An arginine projects from a helix on the pyridoxamine 5'-phosphate oxidase N-terminal domain-containing protein of a Patescibacteria bacterium, its long, charged side chain lying between a glycine and an isoleucine on the helix surface. That helix and a nearby strand form much of the site for an 86-residue minibinder. All structures and binding effects here are computational predictions, not experimental measurements.

Target sequence: MNLSKQQQDTILRASSKALATYSDIHGLNVVPVSTINMVNHHVVLCNYFMNKTHENIVHDHHVALACWSDGCGIQMKGTAQYHESGDLFEHMREGVARIHPERTLRGIIVITVDHIFDISLPNGV

Starting binder: NLYKEVRSALQEIGDAIFMSNPYIDSKKAYKRLEKVIKKVKKAEKKGEDVKELKKAIEDFLDFISFFDSLDEEDKYYIEKNKKLLK

Computed backbone of the complex, before any changes:
């Protein structure tokens, strides 16, 4: 789905981000997310150290992502694909290497958004 | 030295907009780069060879311009710094 400018800004500038995944192997798993980008209305996450999250996505593509700060937030639900190669992966790998050469990008998570929910507090409280 | 100042300024911009670090003020990071570019141009006027430094700045700004998610403020500051570099 196409995201509004406000939804994109909330995702990209959120101080808090959490990714939820599930599989029959590991059950529910929730991890914090640091690096997040947008390409053509797809959410792109970086995998530096994820194990259960990566394995969950391979077995069950359904994910939820919450992004919030200062009483404003969204929850999105969608499907994720995990990539360790391809043009987008290589671009993200090059960026990480330029900025933080001490990190290794293991893969990227590309989320197609199916549903968005506003989880903001009334009047930004 | 000037090389270290360029590297540090570019890394801060990369942390703000490529790595999505919400605790880094991207506007301040762009303004820091403006000051560093002015130092590079001052060194050039004194006859120093700054070709590699200018190329590094331009290549980095081109690289981070890839994302469709850059807002109009980011695009404005990136273009402003490219022009100042010339």
């Amino acid at each position: 789905m196409n995201l509004s400018k406000q939804q994109q800004d909330t995702i990209l500038r959120a101080s808090s981000k959490a990714l939820a995944t599930y599989s029959d192997i590991h059950g529910l798993n929730v991890v914090p997310v640091s690096t997040i980008n947008m390409v053509n209305h797809h959410v792109v996450l970086c995998n530096y150290f994820m194990n259960k999250t990566h394995e969950n996505i391979v077995h069950d593509h359904h994910v939820a992502l919450a992004c919030w700060s200062d009483g404003c937030g969204i929850q999105m639900k969608g499907t994720a694909q995990y990539h360790e190669s391809g043009d987008l992966f290589e671009h993200m790998r090059e960026g990480v290497a330029r900025i933080h050469p001490e990190r290794t990008l293991r893969g990227i998570i590309v989320i197609t958004v199916d549903h968005i929910f506003d989880i903001s507090l009334p009047n930004g409280v | 030295n000037l090389y270290k100042e360029v590297r540090s300024a570019l890394q801060e911009i990369g942390d703000a907009i490529f790595m999505s670090n919400p605790y880094i003020d991207s506007k301040k990071a762009y303004k820091r780069l403006e000051k560093v570019i002015k130092k590079v141009k001052k060194a050039e006027k004194k006859g120093e060879d700054v070709k590699e430094l200018k190329k590094a700045i331009e290549d980095f700004l081109d690289f981070i311009s890839f994302f469709d998610s850059l807002d109009e403020e980011d695009k404005y500051y990136i273009e402003k710094n490219k022009k100042l570099l010339k």

The arginine is target Arg98, on a helix that also presents Leu88, His91, Met92, Gly95 and Ile99. The strand runs from Ile36 to Val39. Mutations always belong to the binder, and the residues they touch belong to the target. Each candidate is compared with the reference, the best design so far, which is initially the starting binder.

The first candidate has methionine in place of both Phe18 and Phe66. Phe18 rests against target Met92, Gly95, Val96 and Ile99, its backbone hydrogen-bonding to Asn37, while Phe66 covers Leu88 and His91. Predicted binding is weaker. No reliable binding position emerges, so contacts cannot say why.

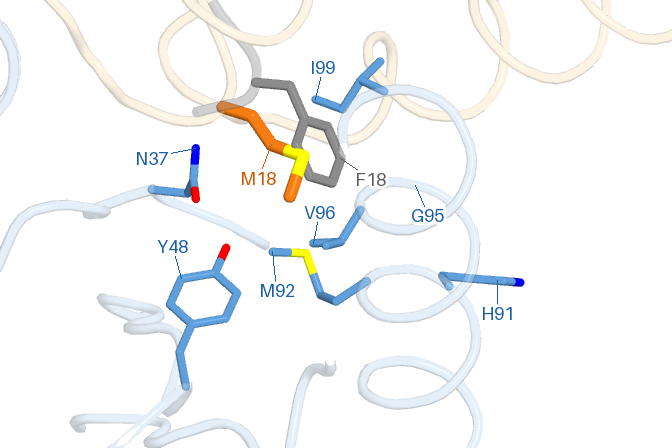
Methionine in place of Phe18 near target Asn37, Met92 and Ile99, with the old side chain gray, the new one orange and target residues blue. In every panel, a dashed line is a polar contact in that particular model; some don't hold up in repeat predictions, and the text doesn't count them.

Next come glutamine in place of Ser20, glutamate in place of Phe66 and proline in place of Lys75. Ser20 hydrogen-bonds to the target's Ile36 backbone, Phe66 covers Leu88 and His91, and Lys75 has no lasting contact. The modelled interface deteriorates sharply, and the binder's placement becomes uncertain. A charge beside Leu88 could be costly, as could proline in a binder helix.

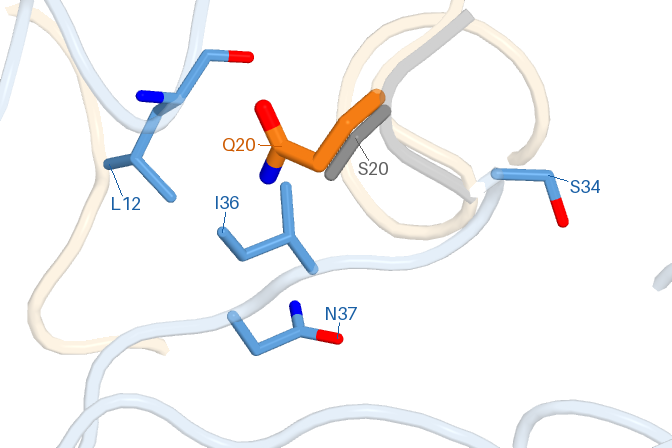
Glutamine in place of Ser20, near target Leu12, Ile36 and Asn37.

Threonine in place of Gln11 is paired with asparagine in place of Phe63. Gln11 hydrogen-bonds to the target's Ile99 backbone, and Phe63 lies across His91, Glu94, Gly95 and Arg98. This is expected to reduce affinity. Thr11 only grazes the target, and Asn63 trades broad packing for hydrogen bonding to His91. Both may be too short to replace what is lost.

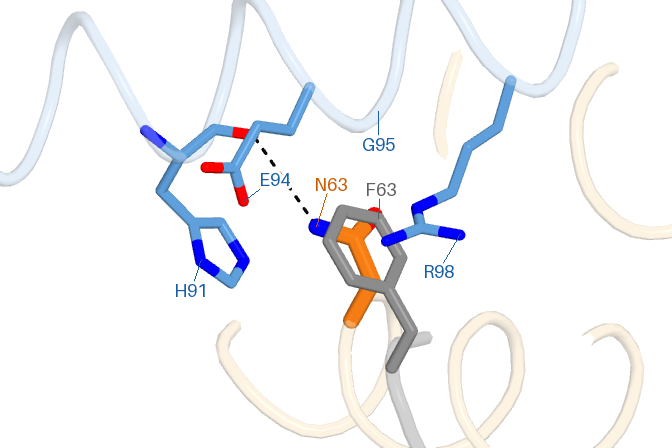
Asparagine in place of Phe63, near target His91, Gly95 and Arg98.

Another candidate carries glutamate in place of both Asp68 and Asp71, and asparagine in place of Asp74. Asp68 brushes target Met38 and Asn40, Asp71 forms a salt bridge with Arg13, and Asp74 has no regular partner. It is expected to be a weaker binder. Glu68 hydrogen-bonds to the Asn40 backbone, and Glu71 keeps the salt bridge but approaches target Asp9, where repulsion may offset the gain.

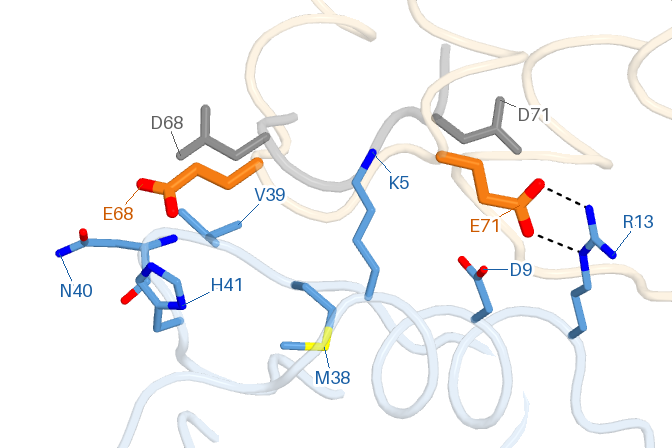
Glutamate in place of Asp68 and Asp71, near target Asp9, Arg13 and Asn40.

Leucine in place of Met19 comes with threonine in place of Tyr23 and glutamine in place of Asp59. Met19 leans on target Ile99 and His100, while Tyr23 skims Ser15 and Asp59 skims Arg98. Predicted binding is much weaker. Without a dependable model of the complex, the cause stays open.

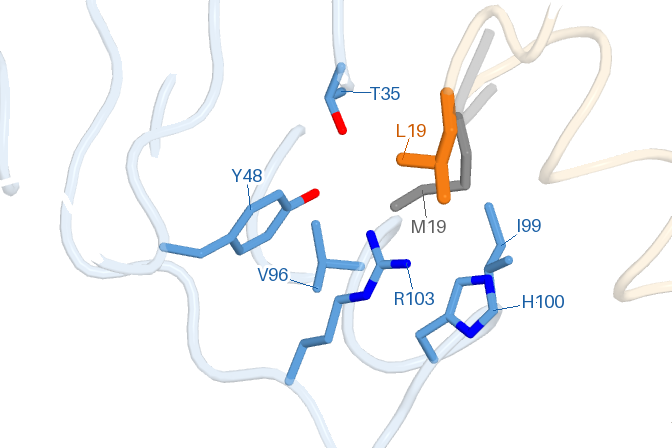
Leucine in place of Met19, near target Thr35, Ile99 and His100.

Now the binder takes phenylalanine in place of Gly14, glutamine in place of Ala16 and glutamine in place of Phe67. Gly14 just reaches target Ile99, Ala16 has no stable contact, and Phe67 sits against Asn37, His91 and Met92. Expected affinity drops steeply, and no clear arrangement is found. Crowding at position 14 or lost hydrophobic packing at 67 could be responsible.

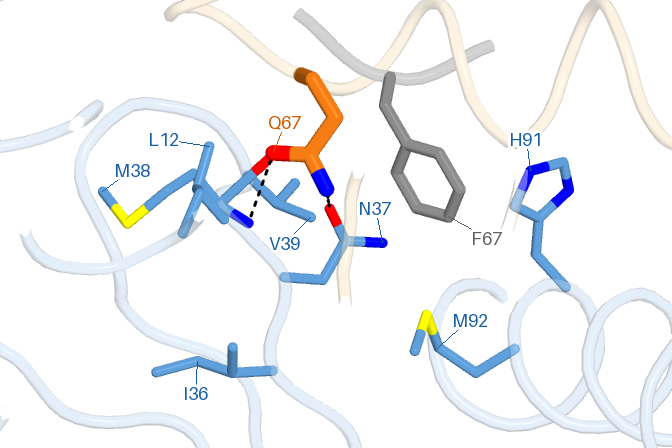
Glutamine in place of Phe67, near target Asn37, His91 and Met92.

The following candidate has glutamate in place of Asp15, valine in place of Phe67 and glutamate in place of Asp71. The old residues hydrogen-bond to target His100, pack near Met92 and pair with Arg13, respectively. Predicted binding is about the same, and the reference stays. Glu15 keeps its bond, but Val67 makes only glancing contact, Glu71 sits near Asp9 without the salt bridge, and binder Gln11 loses its hydrogen bond. The contacts do not explain why this costs so little.

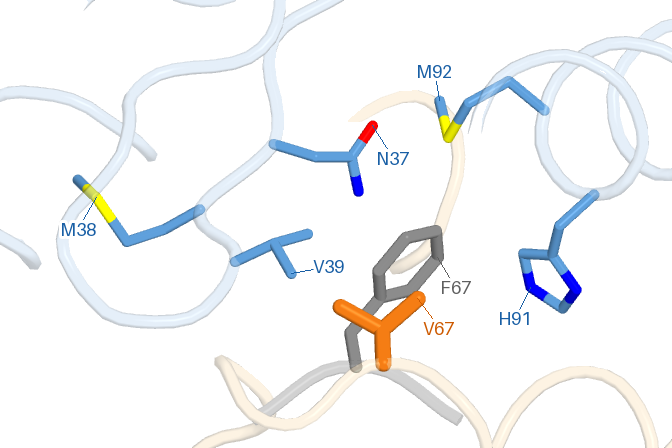
Valine in place of Phe67, near target Asn37, Val39 and Met92.

Isoleucine in place of Phe18 joins phenylalanine in place of Tyr23 and methionine in place of Phe66. Phe18 and Phe66 both lie on the target helix, while Tyr23 hardly reaches Ser15. A much weaker binder is expected, with no settled position. Every new side chain is hydrophobic, which suggests that shape matters too.

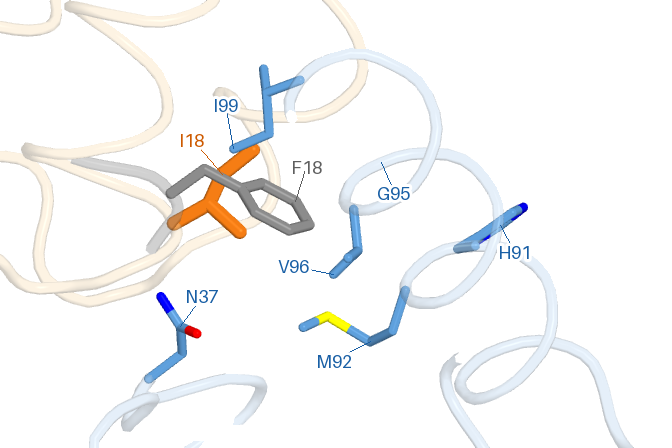
Isoleucine in place of Phe18, near target Met92, Val96 and Ile99.

Then come asparagine in place of Gln11, leucine in place of Asn21 and glutamate in place of Phe66. Gln11 bonds to the target's Ile99 backbone, Asn21 has no consistent partner, and Phe66 covers Leu88 and His91. The modelled interface deteriorates greatly, leaving the placement unresolved. Both candidates with Glu66 fare this way, hinting that charge suits the patch poorly, though neither isolates it.

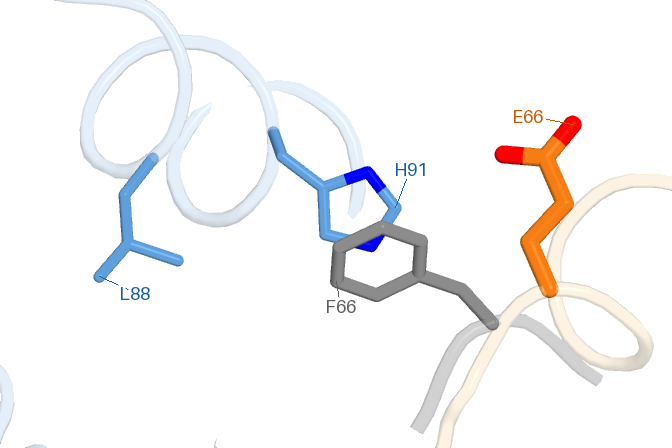
Glutamate in place of Phe66, near target Leu88 and His91.

Methionine in place of both Phe18 and Phe66 returns, now with histidine in place of Ser20. The phenylalanines pack along the target helix, and the serine bonds to the Ile36 backbone. Predicted binding is much stronger, and this becomes the reference. His20 keeps that bond, adds one to Asn37 and reaches Leu12. Met18 nestles against Thr35, Val96 and Ile99, and Met66 extends to Met92. The methionines alone weakened predicted binding, so His20 makes the difference in their company, perhaps by anchoring the binder to the strand.

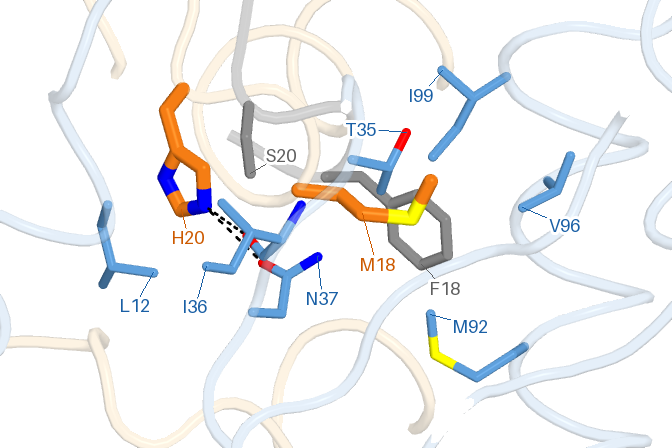
Methionine in place of Phe18 and histidine in place of Ser20, near target Leu12, Asn37 and Ile99.

From here, a candidate has histidine in place of Met18, tryptophan in place of His20 and leucine in place of Met66. Met18 touches target Val96 and Ile99, His20 bonds to Ile36 and Asn37, and Met66 meets Leu88, His91 and Met92. This is expected to reduce affinity greatly. No trustworthy complex results, but tryptophan may be too bulky beside the strand, and histidine too polar against Val96.

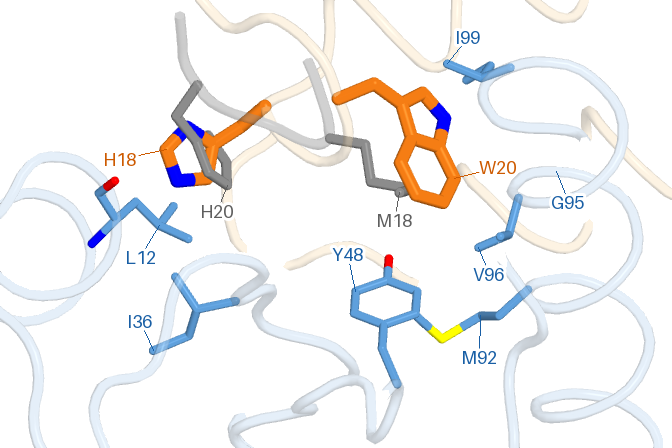
Histidine in place of Met18 and tryptophan in place of His20, near target Leu12, Ile36 and Val96.

Histidine in place of Phe63 accompanies tyrosine in place of Met66 and asparagine in place of Ser69. Phe63 and Met66 share target His91 and Met92, while Ser69 brushes Lys5 and Leu12. Predicted binding is far weaker, and the binder's position is unclear. The new rings may fit the helix surface poorly.

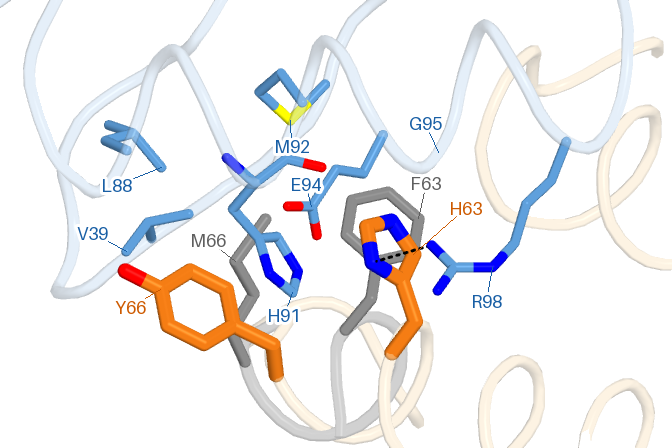
Histidine in place of Phe63 and tyrosine in place of Met66, near target Leu88, His91 and Met92.

The next mutations are asparagine in place of Asp15, glutamine in place of Phe67 and valine in place of Asp68. Asp15 lightly touches target Ile99 and His100, and Phe67 contacts Asn37, Val39 and Met92. In this reference, Asp68 pairs backbone to backbone with Met38 and bonds to the Asn40 and His41 backbones. The modelled interface deteriorates severely, with no firm placement. Valine's side chain cannot hydrogen-bond, which plausibly contributes.

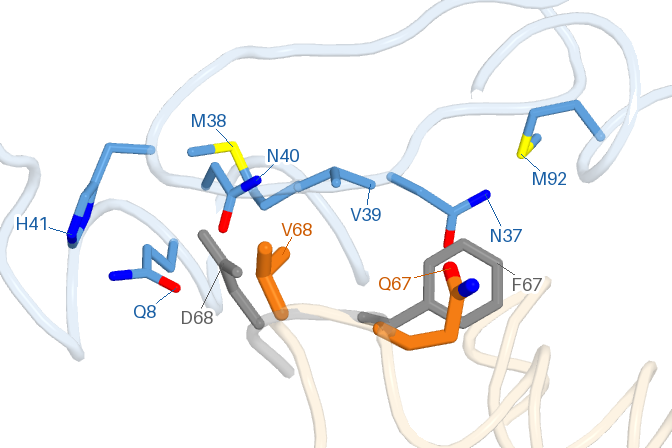
Valine in place of Asp68 and glutamine in place of Phe67, overlaid on the reference's position near target Met38, Asn40 and His41.

Valine in place of Ile13 comes with phenylalanine in place of Met19. Ile13 makes no persistent contact, and Met19 touches target Thr35 and His100. The pair is expected to enhance affinity and is carried into the new reference. Phe19 adds Ile99 to those contacts, although binder Met18 loses Val96. The broader ring may help, but an indirect effect of Val13, still off the interface, cannot be excluded.

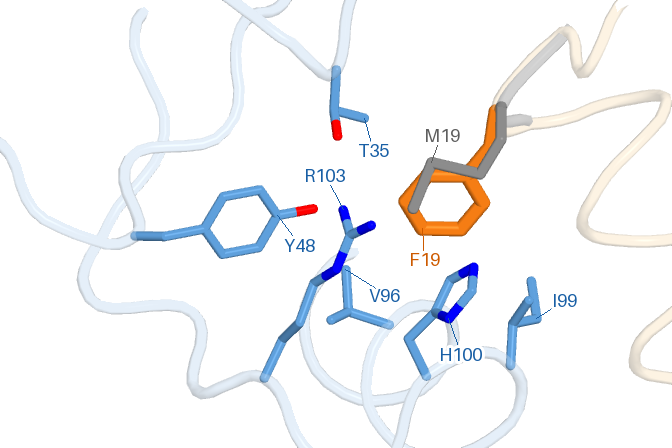
Phenylalanine in place of Met19, near target Thr35, Ile99 and His100.

Phenylalanine in place of Met18 and serine in place of His20 restore the starting residues. Met18 currently rests on target Met92 and Ile99, while His20 touches Leu12 and bonds to Ile36 and Asn37. Predicted binding is much weaker. Phe18 packs widely, but Ser20 loses the hydrogen bonds and scarcely reaches the target, consistent with histidine acting as an anchor.

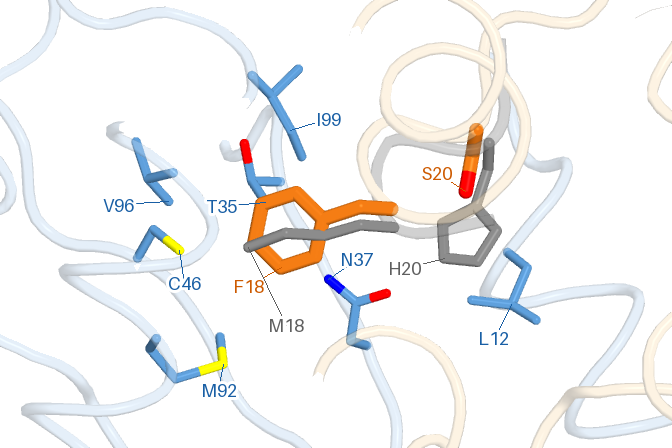
Phenylalanine in place of Met18 and serine in place of His20, near target Leu12, Asn37 and Ile99.

Glutamine in place of Asp15 is combined with methionine in place of His20 and tyrosine in place of Phe63. Asp15 now bonds to target His100, His20 bonds to the strand, and Phe63 covers His91, Met92 and Gly95. Expect a far weaker binder. Its placement is too uncertain to read, though methionine probably cannot replace histidine's hydrogen bonding.

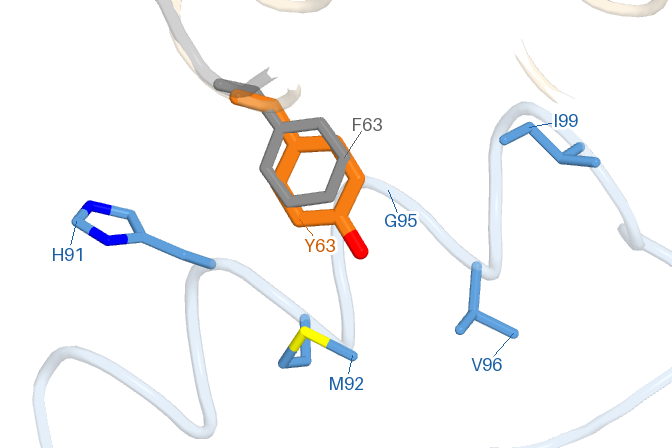
Tyrosine in place of Phe63, near target His91, Met92 and Gly95.

Another candidate has glutamine in place of Phe19, serine in place of Phe63 and glycine in place of Ser69. Phe19 meets target Thr35, Ile99 and His100, Phe63 lies over Gly95 and its neighbors, and Ser69 grazes Gln8 and Leu12. Predicted affinity falls sharply, with no convincing complex. Serine may be too small to cover the helix.

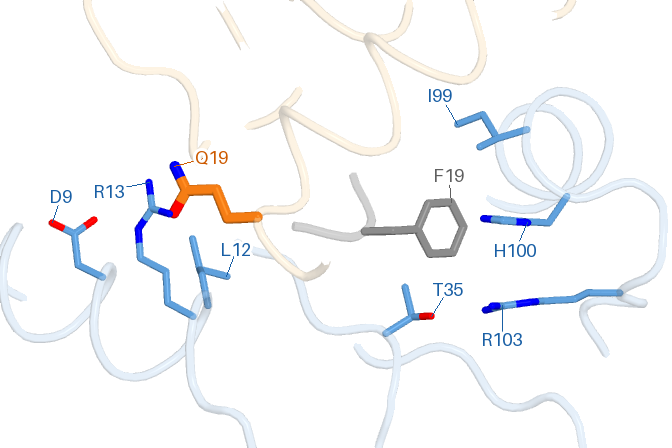
Glutamine in place of Phe19, overlaid on the reference's position near target Thr35, Ile99 and His100.

Glutamine in place of Met18 is paired with glutamate in place of Asp68. Met18 packs against target Met92 and Ile99, and Asp68 grips the backbone at Met38, Asn40 and His41. The modelled interface deteriorates drastically, and the binder finds no definite position. Glutamine may be too polar for its surroundings, or glutamate too long for the loop.

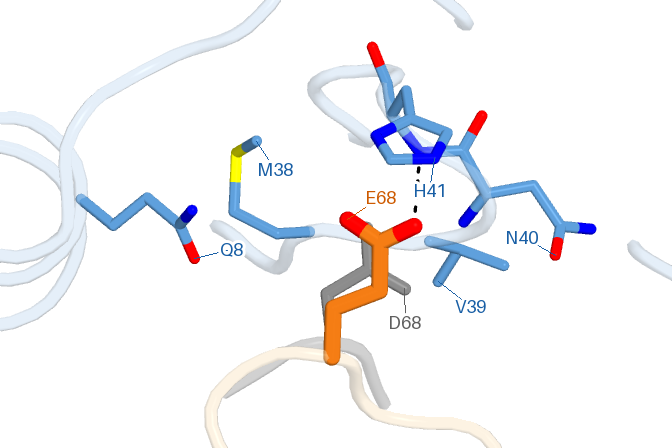
Glutamate in place of Asp68, near target Met38, Asn40 and His41.

Glutamine in place of Phe19 reappears, with valine in place of Phe60 and glutamine in place of Phe63. These rings touch target Thr35, Ile99 and His100; Arg98 and Ile99; and His91, Met92 and Gly95, respectively. Predicted binding is stronger, making this the reference. Gln19 hydrogen-bonds to Thr35 and the Ser34 backbone, and Val60 keeps its predecessor's contacts. Gln63 preserves the packing while bonding to the Met92 backbone, and binder Glu52 gains a salt bridge with Arg98. Packing combined with hydrogen bonding may explain the gain, though no mutation is isolated.

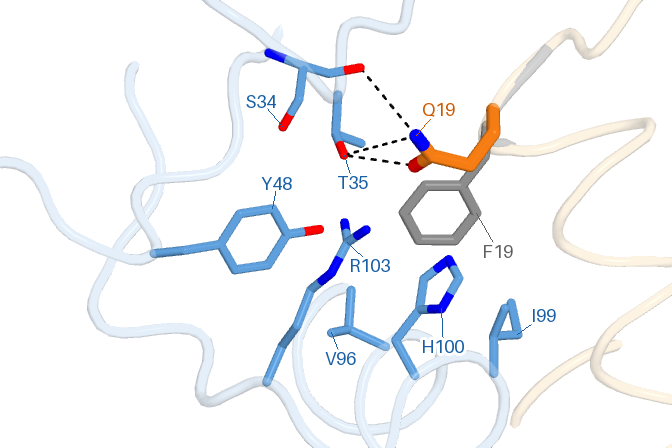
Glutamine in place of Phe19, near target Ser34, Thr35 and Ile99.

That design is the best overall and is expected to bind far more strongly than the start. It carries Val13, Met18, Gln19, His20, Val60, Gln63 and Met66.

Final binder: NLYKEVRSALQEVGDAIMQHNPYIDSKKAYKRLEKVIKKVKKAEKKGEDVKELKKAIEDVLDQISMFDSLDEEDKYYIEKNKKLLK

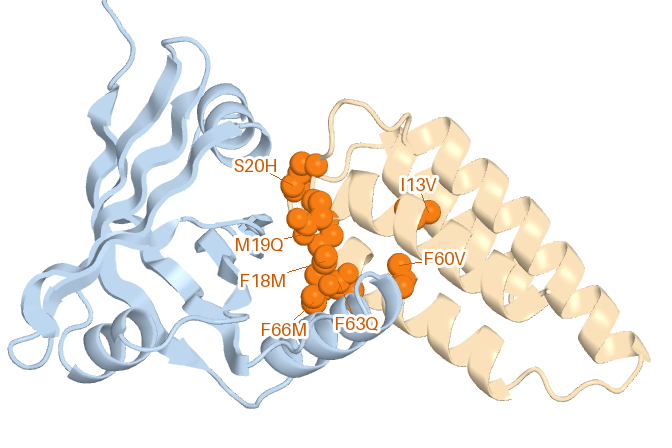
The final complex, with the target pale blue, the binder pale orange and side chains that differ from the start as orange spheres.

The predictions favor a binder that grips both the target's strand and its helix. The best-supported choice is histidine at binder position 20, touching target Leu12 and bonding to Asn37. Alongside it, the models favor glutamine at 19 for Ser34 and Thr35, aspartate at 68 for the backbone at Met38, Asn40 and His41, and an acidic residue at 15 for His100.

On the helix, they favor flexible hydrophobic side chains: Met18 against target Val96 and Ile99, and Met66 against Leu88 and Met92, with Phe67 alongside. Gln63 suits the surface over Gly95, being long enough to pack and able to hydrogen-bond. Target Arg98 is met by the binder's acidic Glu52 and Asp59 and its small hydrophobic Ala56 and Val60.

The predictions discourage replacing His20 or Asp68, polar residues at 18 or 67, charge at 66, short side chains at 63, and acidic groups near target Asp9. These cautions are tentative, since each comes from candidates carrying several mutations at once.